The target was a bacterial HicA-family toxin, the toxic half of a toxin–antitoxin addiction module.

Target sequence: MTYTELTRKLRALGCEFMRPSRGSHEIWHNPRVNKSAAIPHHSGDIPKGTLHVILKQLKISREQIEKA

Its site spanned strands and a helical surface. The strands carried the basic R19 and R22, along with M18, H25 and the small residues S36, A37 and A38, while the helical part presented G49, T50, V53 and Q57.

The binder was a nanobody, numbered here sequentially along its chain and not by an antibody scheme. Starting sequence: ELQLVESGGGLVQAGGSLTVSCAASGDISSIDTMGWSRQAPGKERELVAEIDSGGSIYYADTVKGRFTISRDNAKNTLYLQMNSLKPEDTAMYYCAALTKILKHAYLVHWGQGTQVTVSG

This is the structural model for those sequences.
């Protein structure tokens, strides 16, 4: 799953871009649970372990992101 | 567990100065980057200043030359010295820490925030 695919799905689930961070990371926020995650903005696929950490921190299930 | 506790917010007149602090405690060994963000009512949270483990510093253009970020590693405390304050600096100021858990994965930790109000 790429940055573009992930961020499109996160927006569909109600998450929003909050601010940039160092290392080409962006801080995204899920207002429903008041949680944030750092998302790498690089070309190519997001590593599966990184994607798992992002979803866990945002309180988004794998089923939710797949259906989005 | 990593805890971040901000302090030092308050009411200050335009042109004045204020220093806010963020004390980090708990699992601090994995902290890679610390910074300050702020959020005014009805606005998005914006990055103010950030310092990484190598000591590289970033400032937003809106605060450059007026604000100074520093970190005391012995006390595990992050500071933001704010000078020449303006009413538009009025916001809740949040400490953030990014902790590295994988090569390309970070957890984001926020403090509860400290209110800075600039009357003018």
């Amino acid at each position: 799953m790429t940055y573009t695919e992930l961020t499109r799905k996160l927006r569909a689930l109600g998450c929003e871009f909050m601010r940039p961070s160092r290392g080409s990371h962006e801080i995204w926020h899920n207002p429903r649970v008041n949680k944030s995650a750092a998302i790498p903005h690089h070309s190519g696929d997001i590593p599966k372990g990184t994607l798992h950490v992002i979803l866990k921190q945002l309180k988004i299930s794998r089923e939710q992101i797949e259906k989005a | 567990e990593l805890q971040l506790v901000e302090s030092g917010g308050g009411l200050v007149q335009a042109g004045g100065s204020l220093t806010v602090s963020c004390a980090a405690s708990g699992d601090i060994s994995s902290i890679d980057t610390m910074g300050w963000s702020r959020q005014a009512p009805g606005k998005e949270r914006e990055l103010v200043a950030e310092i990484d483990s190598g000591g590289s510093i970033y400032y937003a253009d809106t605060v450059k030359g007026r604000f100074t970020i520093s970190r005391d590693n012995a006390k595990n405390t992050l500071y933001l010295q704010m000078n020449s304050l303006k009413p538009e600096d009025t916001a809740m100021y949040y400490c953030a820490a990014l902790t590295k858990i994988l090569k390309h994965a970070y957890l984001v930790h926020w403090g509860q925030g400290t209110q800075v109000t600039v009357s003018g």

At the start, binder E50 and D52 in CDR2 formed salt bridges with target R19 and R22, respectively. Framework residues R45 and W110 lay against target M18, and CDR3 reached across both strands and helix. Every structure and outcome below reflects how a predictive model saw the interface, and none was measured at the bench. Each variant was built on the baseline, the best design up to that point, and compared with it.

The first variant combined L98→M, K103→P, Y106→F and L107→D in CDR3. Y106 had rested on target H25 and L107 on target Q57, while L98 grazed target S21 and I27 and K103 had no steady partner. The calculation disfavored the set, and it was dropped. No reliable pose emerged, but proline may have constrained the loop, or aspartate may have been a poor substitute for leucine's packing surface.

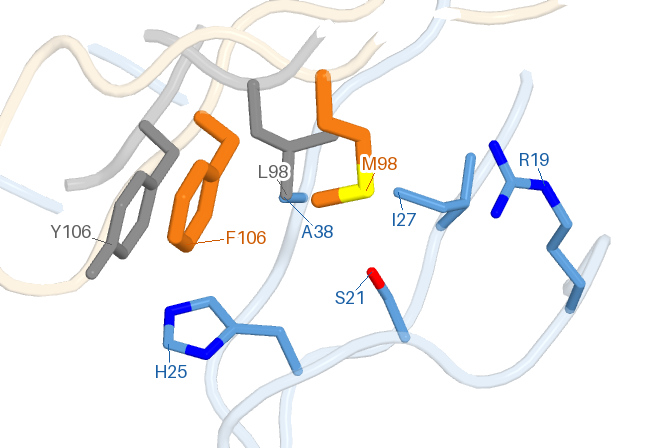
Binder Y106→F and L98→M are shown with target R19, S21, H25, I27 and A38, with old side chains gray, new ones orange and target residues blue. These views use one predicted model apiece and draw its polar contacts as dashes; the text follows the consensus of the predictions, so the two can differ.

Next came E50→D, S56→K, L107→V and V108→N. E50 had paired with target R19 and hydrogen-bonded to S21, and S56 had brushed target R22. L107 lay on target Q57, while V108 covered target S36, A37 and A38 and made a backbone hydrogen bond to Q57. This variant was inferior by the score and could not be placed with confidence. Shortening the acid may have strained its salt bridge, and a polar amide may have fitted valine's niche poorly.

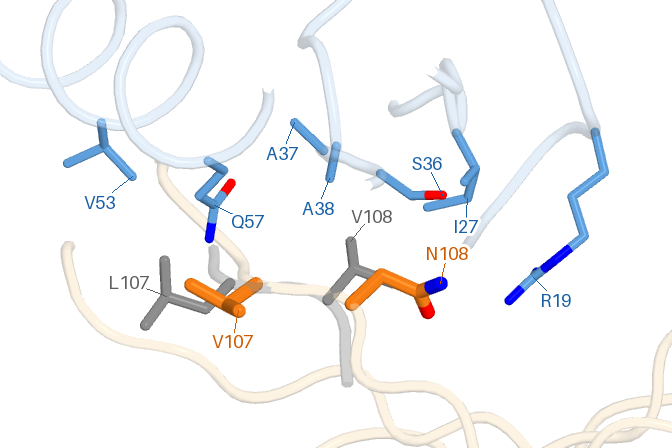
Binder V108→N and L107→V appear with target residues including S36, A37, A38 and Q57.

Another variant carried D52→L, S56→Y, L98→I and I101→D. D52 had formed the salt bridge to target R22 and I101 had leaned on target V53, whereas S56 and L98 touched the target only lightly. The result was expected to be a weaker binder. Its binding mode was uncertain, though losing a charge pair and putting an acid beside a valine were both plausible costs.

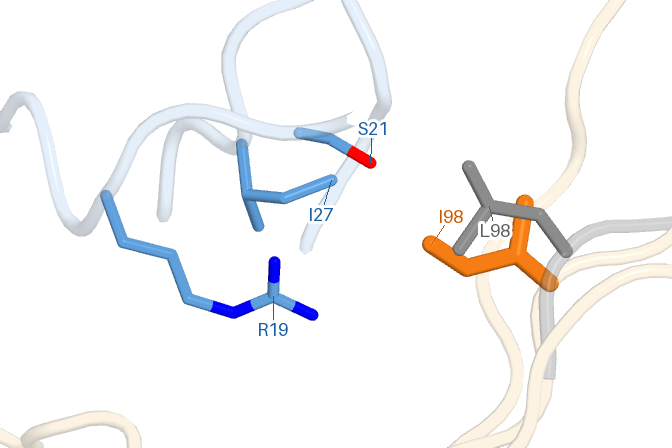
Binder L98→I is shown beside target R19, S21 and I27.

The single mutation L102→R replaced a leucine that sat against target G49. It was disfavored by the calculation, so the starting design remained the baseline. The model gave no dependable placement. Glycine leaves a flat patch on a helix, and in this setting leucine may have covered it better than a long, charged side chain could.

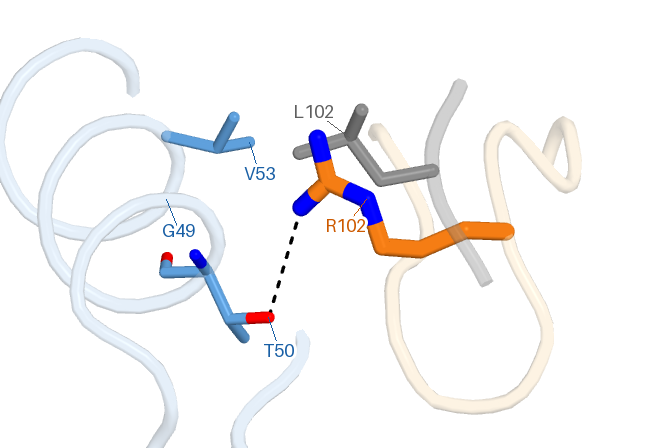
Binder L102→R is drawn with target G49, T50 and V53.

D32→Q, L98→I, H104→D and A105→L were made together. D32 had no steady contact, L98 skimmed target S21 and I27, H104 skimmed target H25, P40 and T50, and A105 sat on target T50 and V53. The variant was superior by the score and became the baseline.

D104 now lay against target H25 with a backbone hydrogen bond to it, and L105 took over alanine's contacts. Binder R45 gained a hydrogen bond to target N34. Lost were the hydrogen bonds from binder S37 and E50 to target R19 and S21, and the packing of I101 on target V53. Leucine probably buried more of the helix, but no mutation was isolated as the cause.

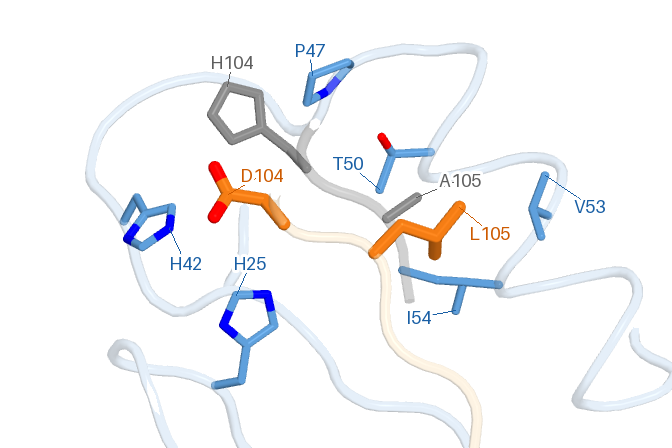
Binder A105→L and H104→D are shown among target H25, H42, P47, T50, V53 and I54.

On that baseline came I31→Y, T33→E, I98→M and Y106→F. Neither CDR1 residue had a steady partner, and I98 only grazed target R19, S21 and I27. Y106 rested on target H25 and shared a backbone-to-backbone hydrogen bond with target A38. The calculation strongly disfavored this combination and found no convincing pose. Methionine at 98 and phenylalanine at 106 had now appeared together in two rejected variants, though their effects could not be separated.

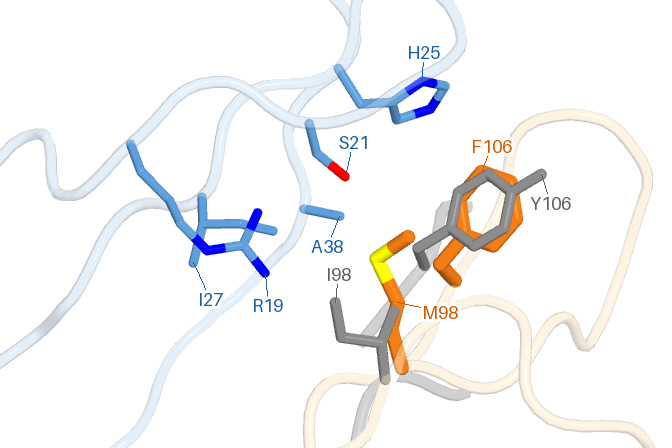
Binder Y106→F and I98→M appear with target R19, S21, H25, I27 and A38.

H109→L changed a CDR3 residue that made no lasting contact with the target. The variant was about level with the baseline by the score and was not kept. Leucine found no partner either, suggesting that this side chain mattered little even though both its neighbors were in the interface.

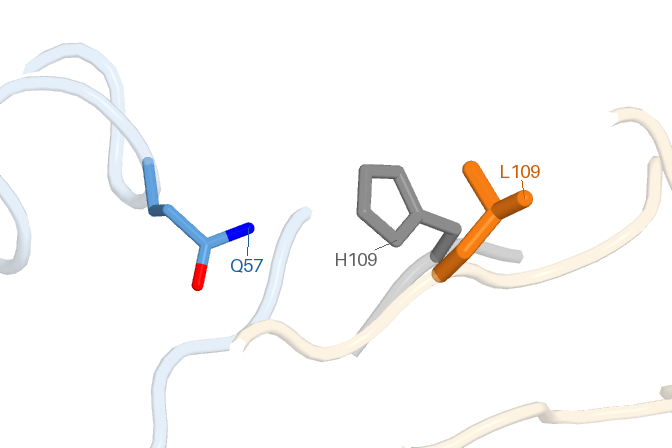
Binder H109→L is shown with target Q57.

D104→N removed the charge from the residue that lay against target H25 and made a backbone hydrogen bond to it. The calculation had no real preference, and aspartate stayed. Asparagine kept the hydrogen bond without the packing, so the negative charge appeared dispensable, as would be expected of a bond involving backbone atoms.

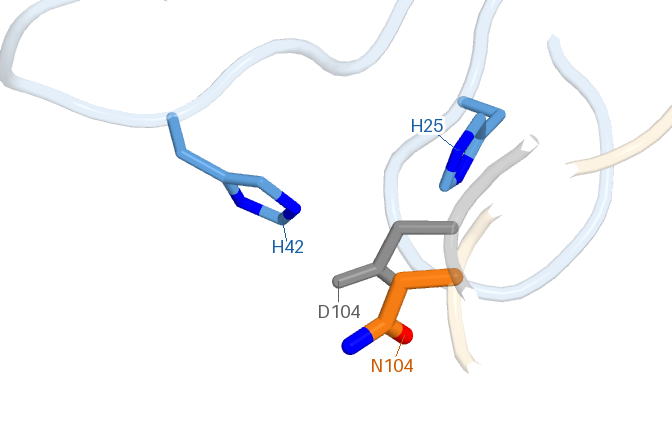
Binder D104→N is drawn beside target H25 and H42.

L105→G removed the side chain that covered target T50 and V53. A much weaker binder was expected, and leucine was retained. Although the complex could not be modelled reliably, glycine would both give up nonpolar contact with the helix and loosen the loop, and either effect could explain the drop.

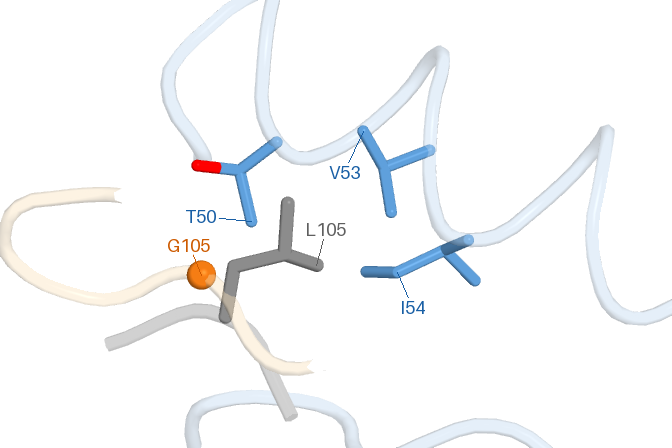
Binder L105→G is shown against target T50, V53 and I54.

Q32→D, I98→L and D104→H restored three starting residues, accompanied by L107→N. Q32 had no stable contact, I98 lightly touched the target's strands, D104 engaged target H25, and L107 lay across target V53 and Q57. By the score the variant was inferior, and its pose was unresolved. L105 was evidently not enough to carry this combination, perhaps because asparagine at 107 gave up nonpolar packing on the helix.

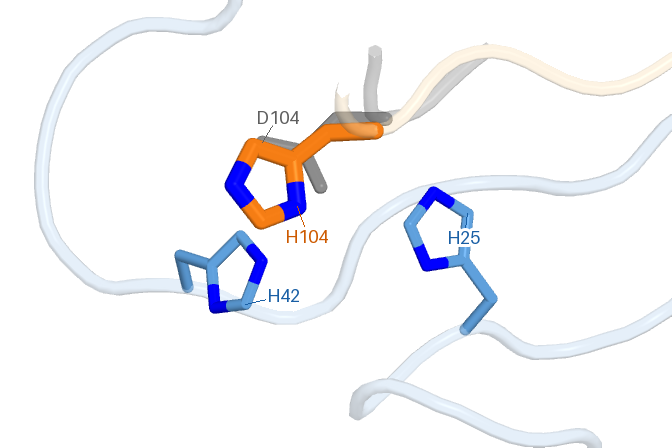
Binder D104→H appears with target H25 and H42.

I101→L exchanged isomers at a position that by then had no steady target contact. The calculation favored it, and it was carried forward as the baseline. Leucine made no steady contact either, so the contacts did not explain the gain. Moving the branch point away from the backbone may have eased the conformation of CDR3.

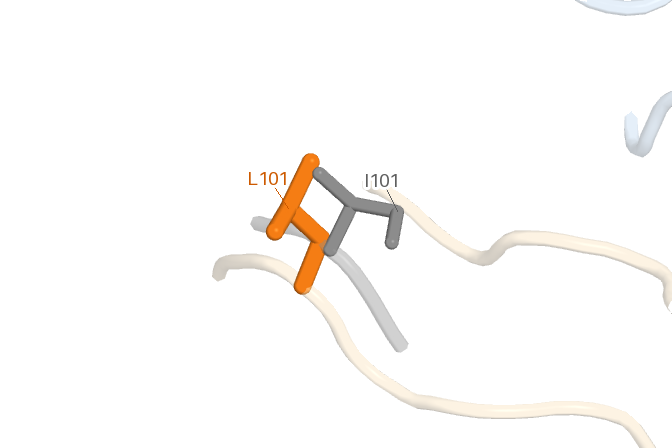
Binder I101→L is shown with no target residue near enough to draw.

Y106→L put an aliphatic side chain in place of the ring resting on target H25. This variant was expected to bind more weakly and was set aside. Leucine still reached target H25, which suggested that contact alone was insufficient and that tyrosine's broad ring or its hydroxyl suited the spot better.

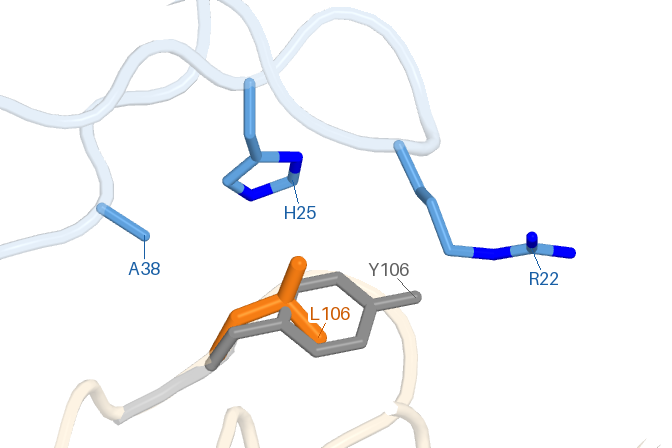
Binder Y106→L is drawn with target R22, H25 and A38.

I98→L, L105→I, Y106→W and V108→Q were then combined. I98 had only brushed the target, while L105 covered target T50 and V53, Y106 met target H25, and V108 lay on target S36 to A38 with its backbone bond to Q57. The variant was far inferior by the score, with no trustworthy pose. Reshaping three packing residues at once probably spoiled the fit, though the blame could not be divided.

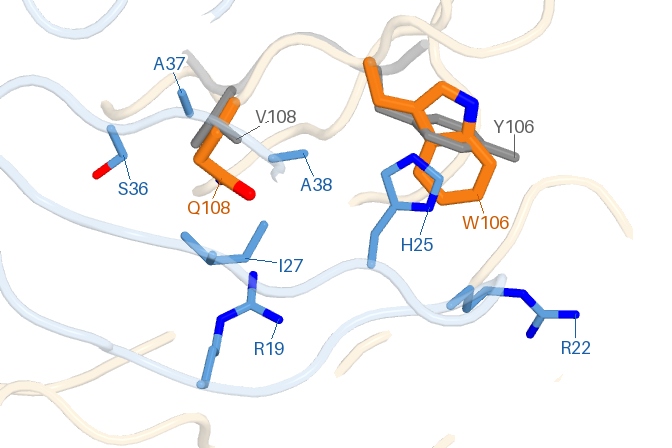
Binder V108→Q and Y106→W appear with target residues including H25, I27, S36, A37 and A38.

A further variant brought T33→H, D104→K, Y106→R and V108→T. T33 had grazed target R22, D104 and Y106 had engaged target H25, and V108 had contacted target S36 to A38 and Q57. It was heavily disfavored by the calculation, which left its placement uncertain. The added positive charges may have been repelled by the target's arginines, and threonine would have made a packing position more polar.

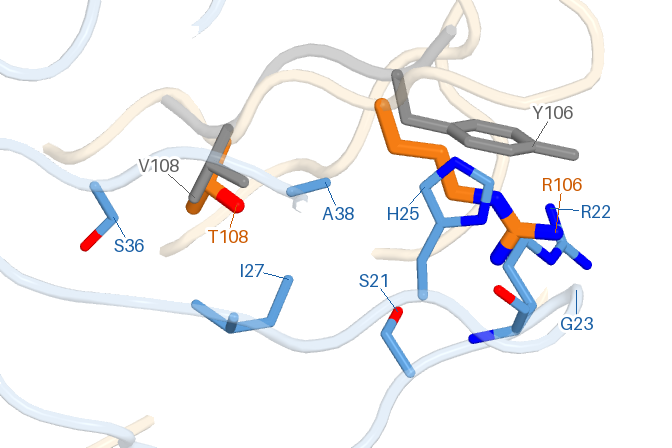
Binder V108→T and Y106→R, laid onto the earlier design's pose, are shown with target residues including R22, H25, S36 and A38.

T33→E was also made alone, replacing the threonine at the fringe of target R22. Predicted binding was essentially unchanged, so the baseline kept threonine. The glutamate nevertheless formed salt bridges with target R19 and R22. The cost of stripping water from these charges may have cancelled the benefit of pairing them.

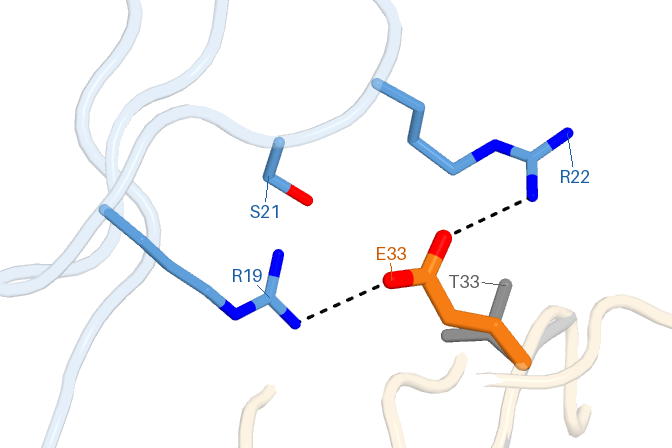
Binder T33→E is shown beside target R19, S21 and R22.

K103→R, D104→H, Y106→L and L107→D all fell in CDR3. K103 had no regular partner, D104 and Y106 contacted target H25, and L107 leaned on target Q57. The outcome was a much weaker predicted binder, which was discarded.

R103 stayed unengaged and H104 kept the backbone bond. L106 packed against target H25 and A38 with a backbone hydrogen bond to Q57, and D107 also hydrogen-bonded to that glutamine. However, V108 lost its own bond to target Q57, and W110 lost its packing on target S36. The new bonds apparently did not repay these losses, and Y106→L had already been disfavored alone.

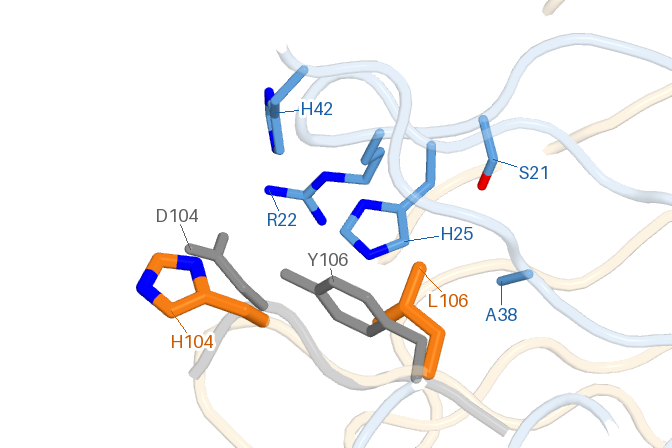
Binder Y106→L and D104→H are drawn with target S21, R22, H25, A38 and H42.

L102→R was tried again, now on a baseline in which the leucine had no steady contact with the target. This time the calculation favored it, and it was adopted. Arginine lightly touched target G49 and T50, while binder E44 stopped packing against the like-charged target E16. These small shifts did not clearly explain the gain, but the reversal may have arisen because there was no longer any leucine packing on target G49 to sacrifice.

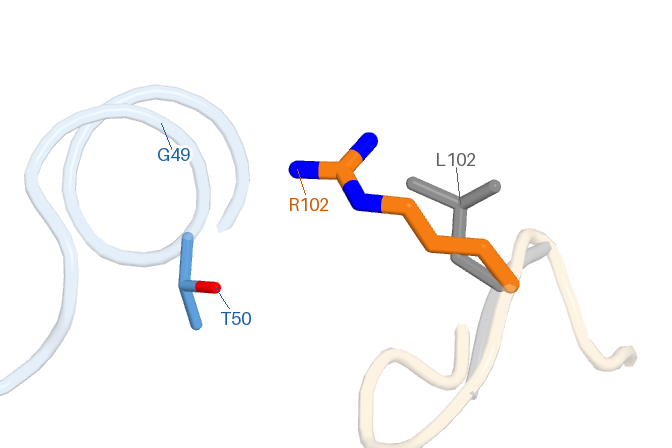
Binder L102→R appears with target G49 and T50.

That variant was the best overall, carrying D32→Q, L98→I, I101→L, L102→R, H104→D and A105→L. It was far superior to the start by the score, and its interface was predicted with confidence.

Final sequence: ELQLVESGGGLVQAGGSLTVSCAASGDISSIQTMGWSRQAPGKERELVAEIDSGGSIYYADTVKGRFTISRDNAKNTLYLQMNSLKPEDTAMYYCAAITKLRKDLYLVHWGQGTQVTVSG

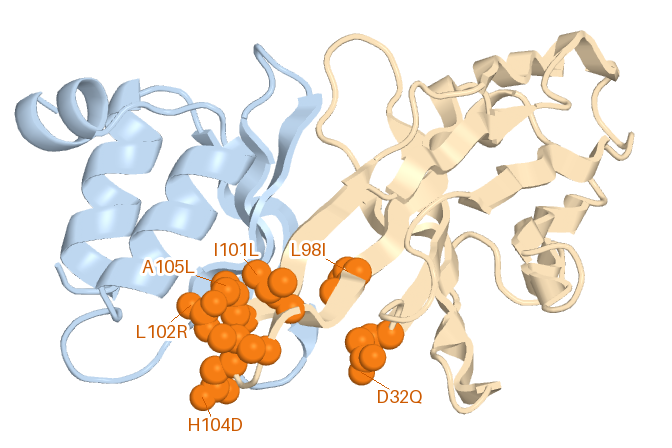
The whole final complex is shown with the target pale blue, the binder pale orange and side chains that differ from the start as orange spheres.

Against this target, the predictions favored a closely fitted, largely nonpolar stretch of CDR3: leucine at 105 over target T50 and V53, tyrosine at 106 against target R22 and H25, leucine at 107 on target Q57, and valine at 108 over target S36 to A38. Single mutations supported the choices at 105 and 106, whereas 107 and 108 were changed only in combinations. Position 104 supplied a backbone hydrogen bond to target H25 with either aspartate or asparagine. Around this core, binder E50 paired with target R19, L47 packed against the same arginine, and R45 and W110 covered target M18 while hydrogen-bonding to target N34 and S36, respectively.

At the edge, the calculation preferred leucine at 101, and arginine at 102 only in the later background, while extra salt bridges from position 33 brought no clear gain. The predictions argued against removing the side chain at 105 or replacing the tyrosine at 106 and, less certainly, against polar residues at 107 and 108 or a shorter acid at 50.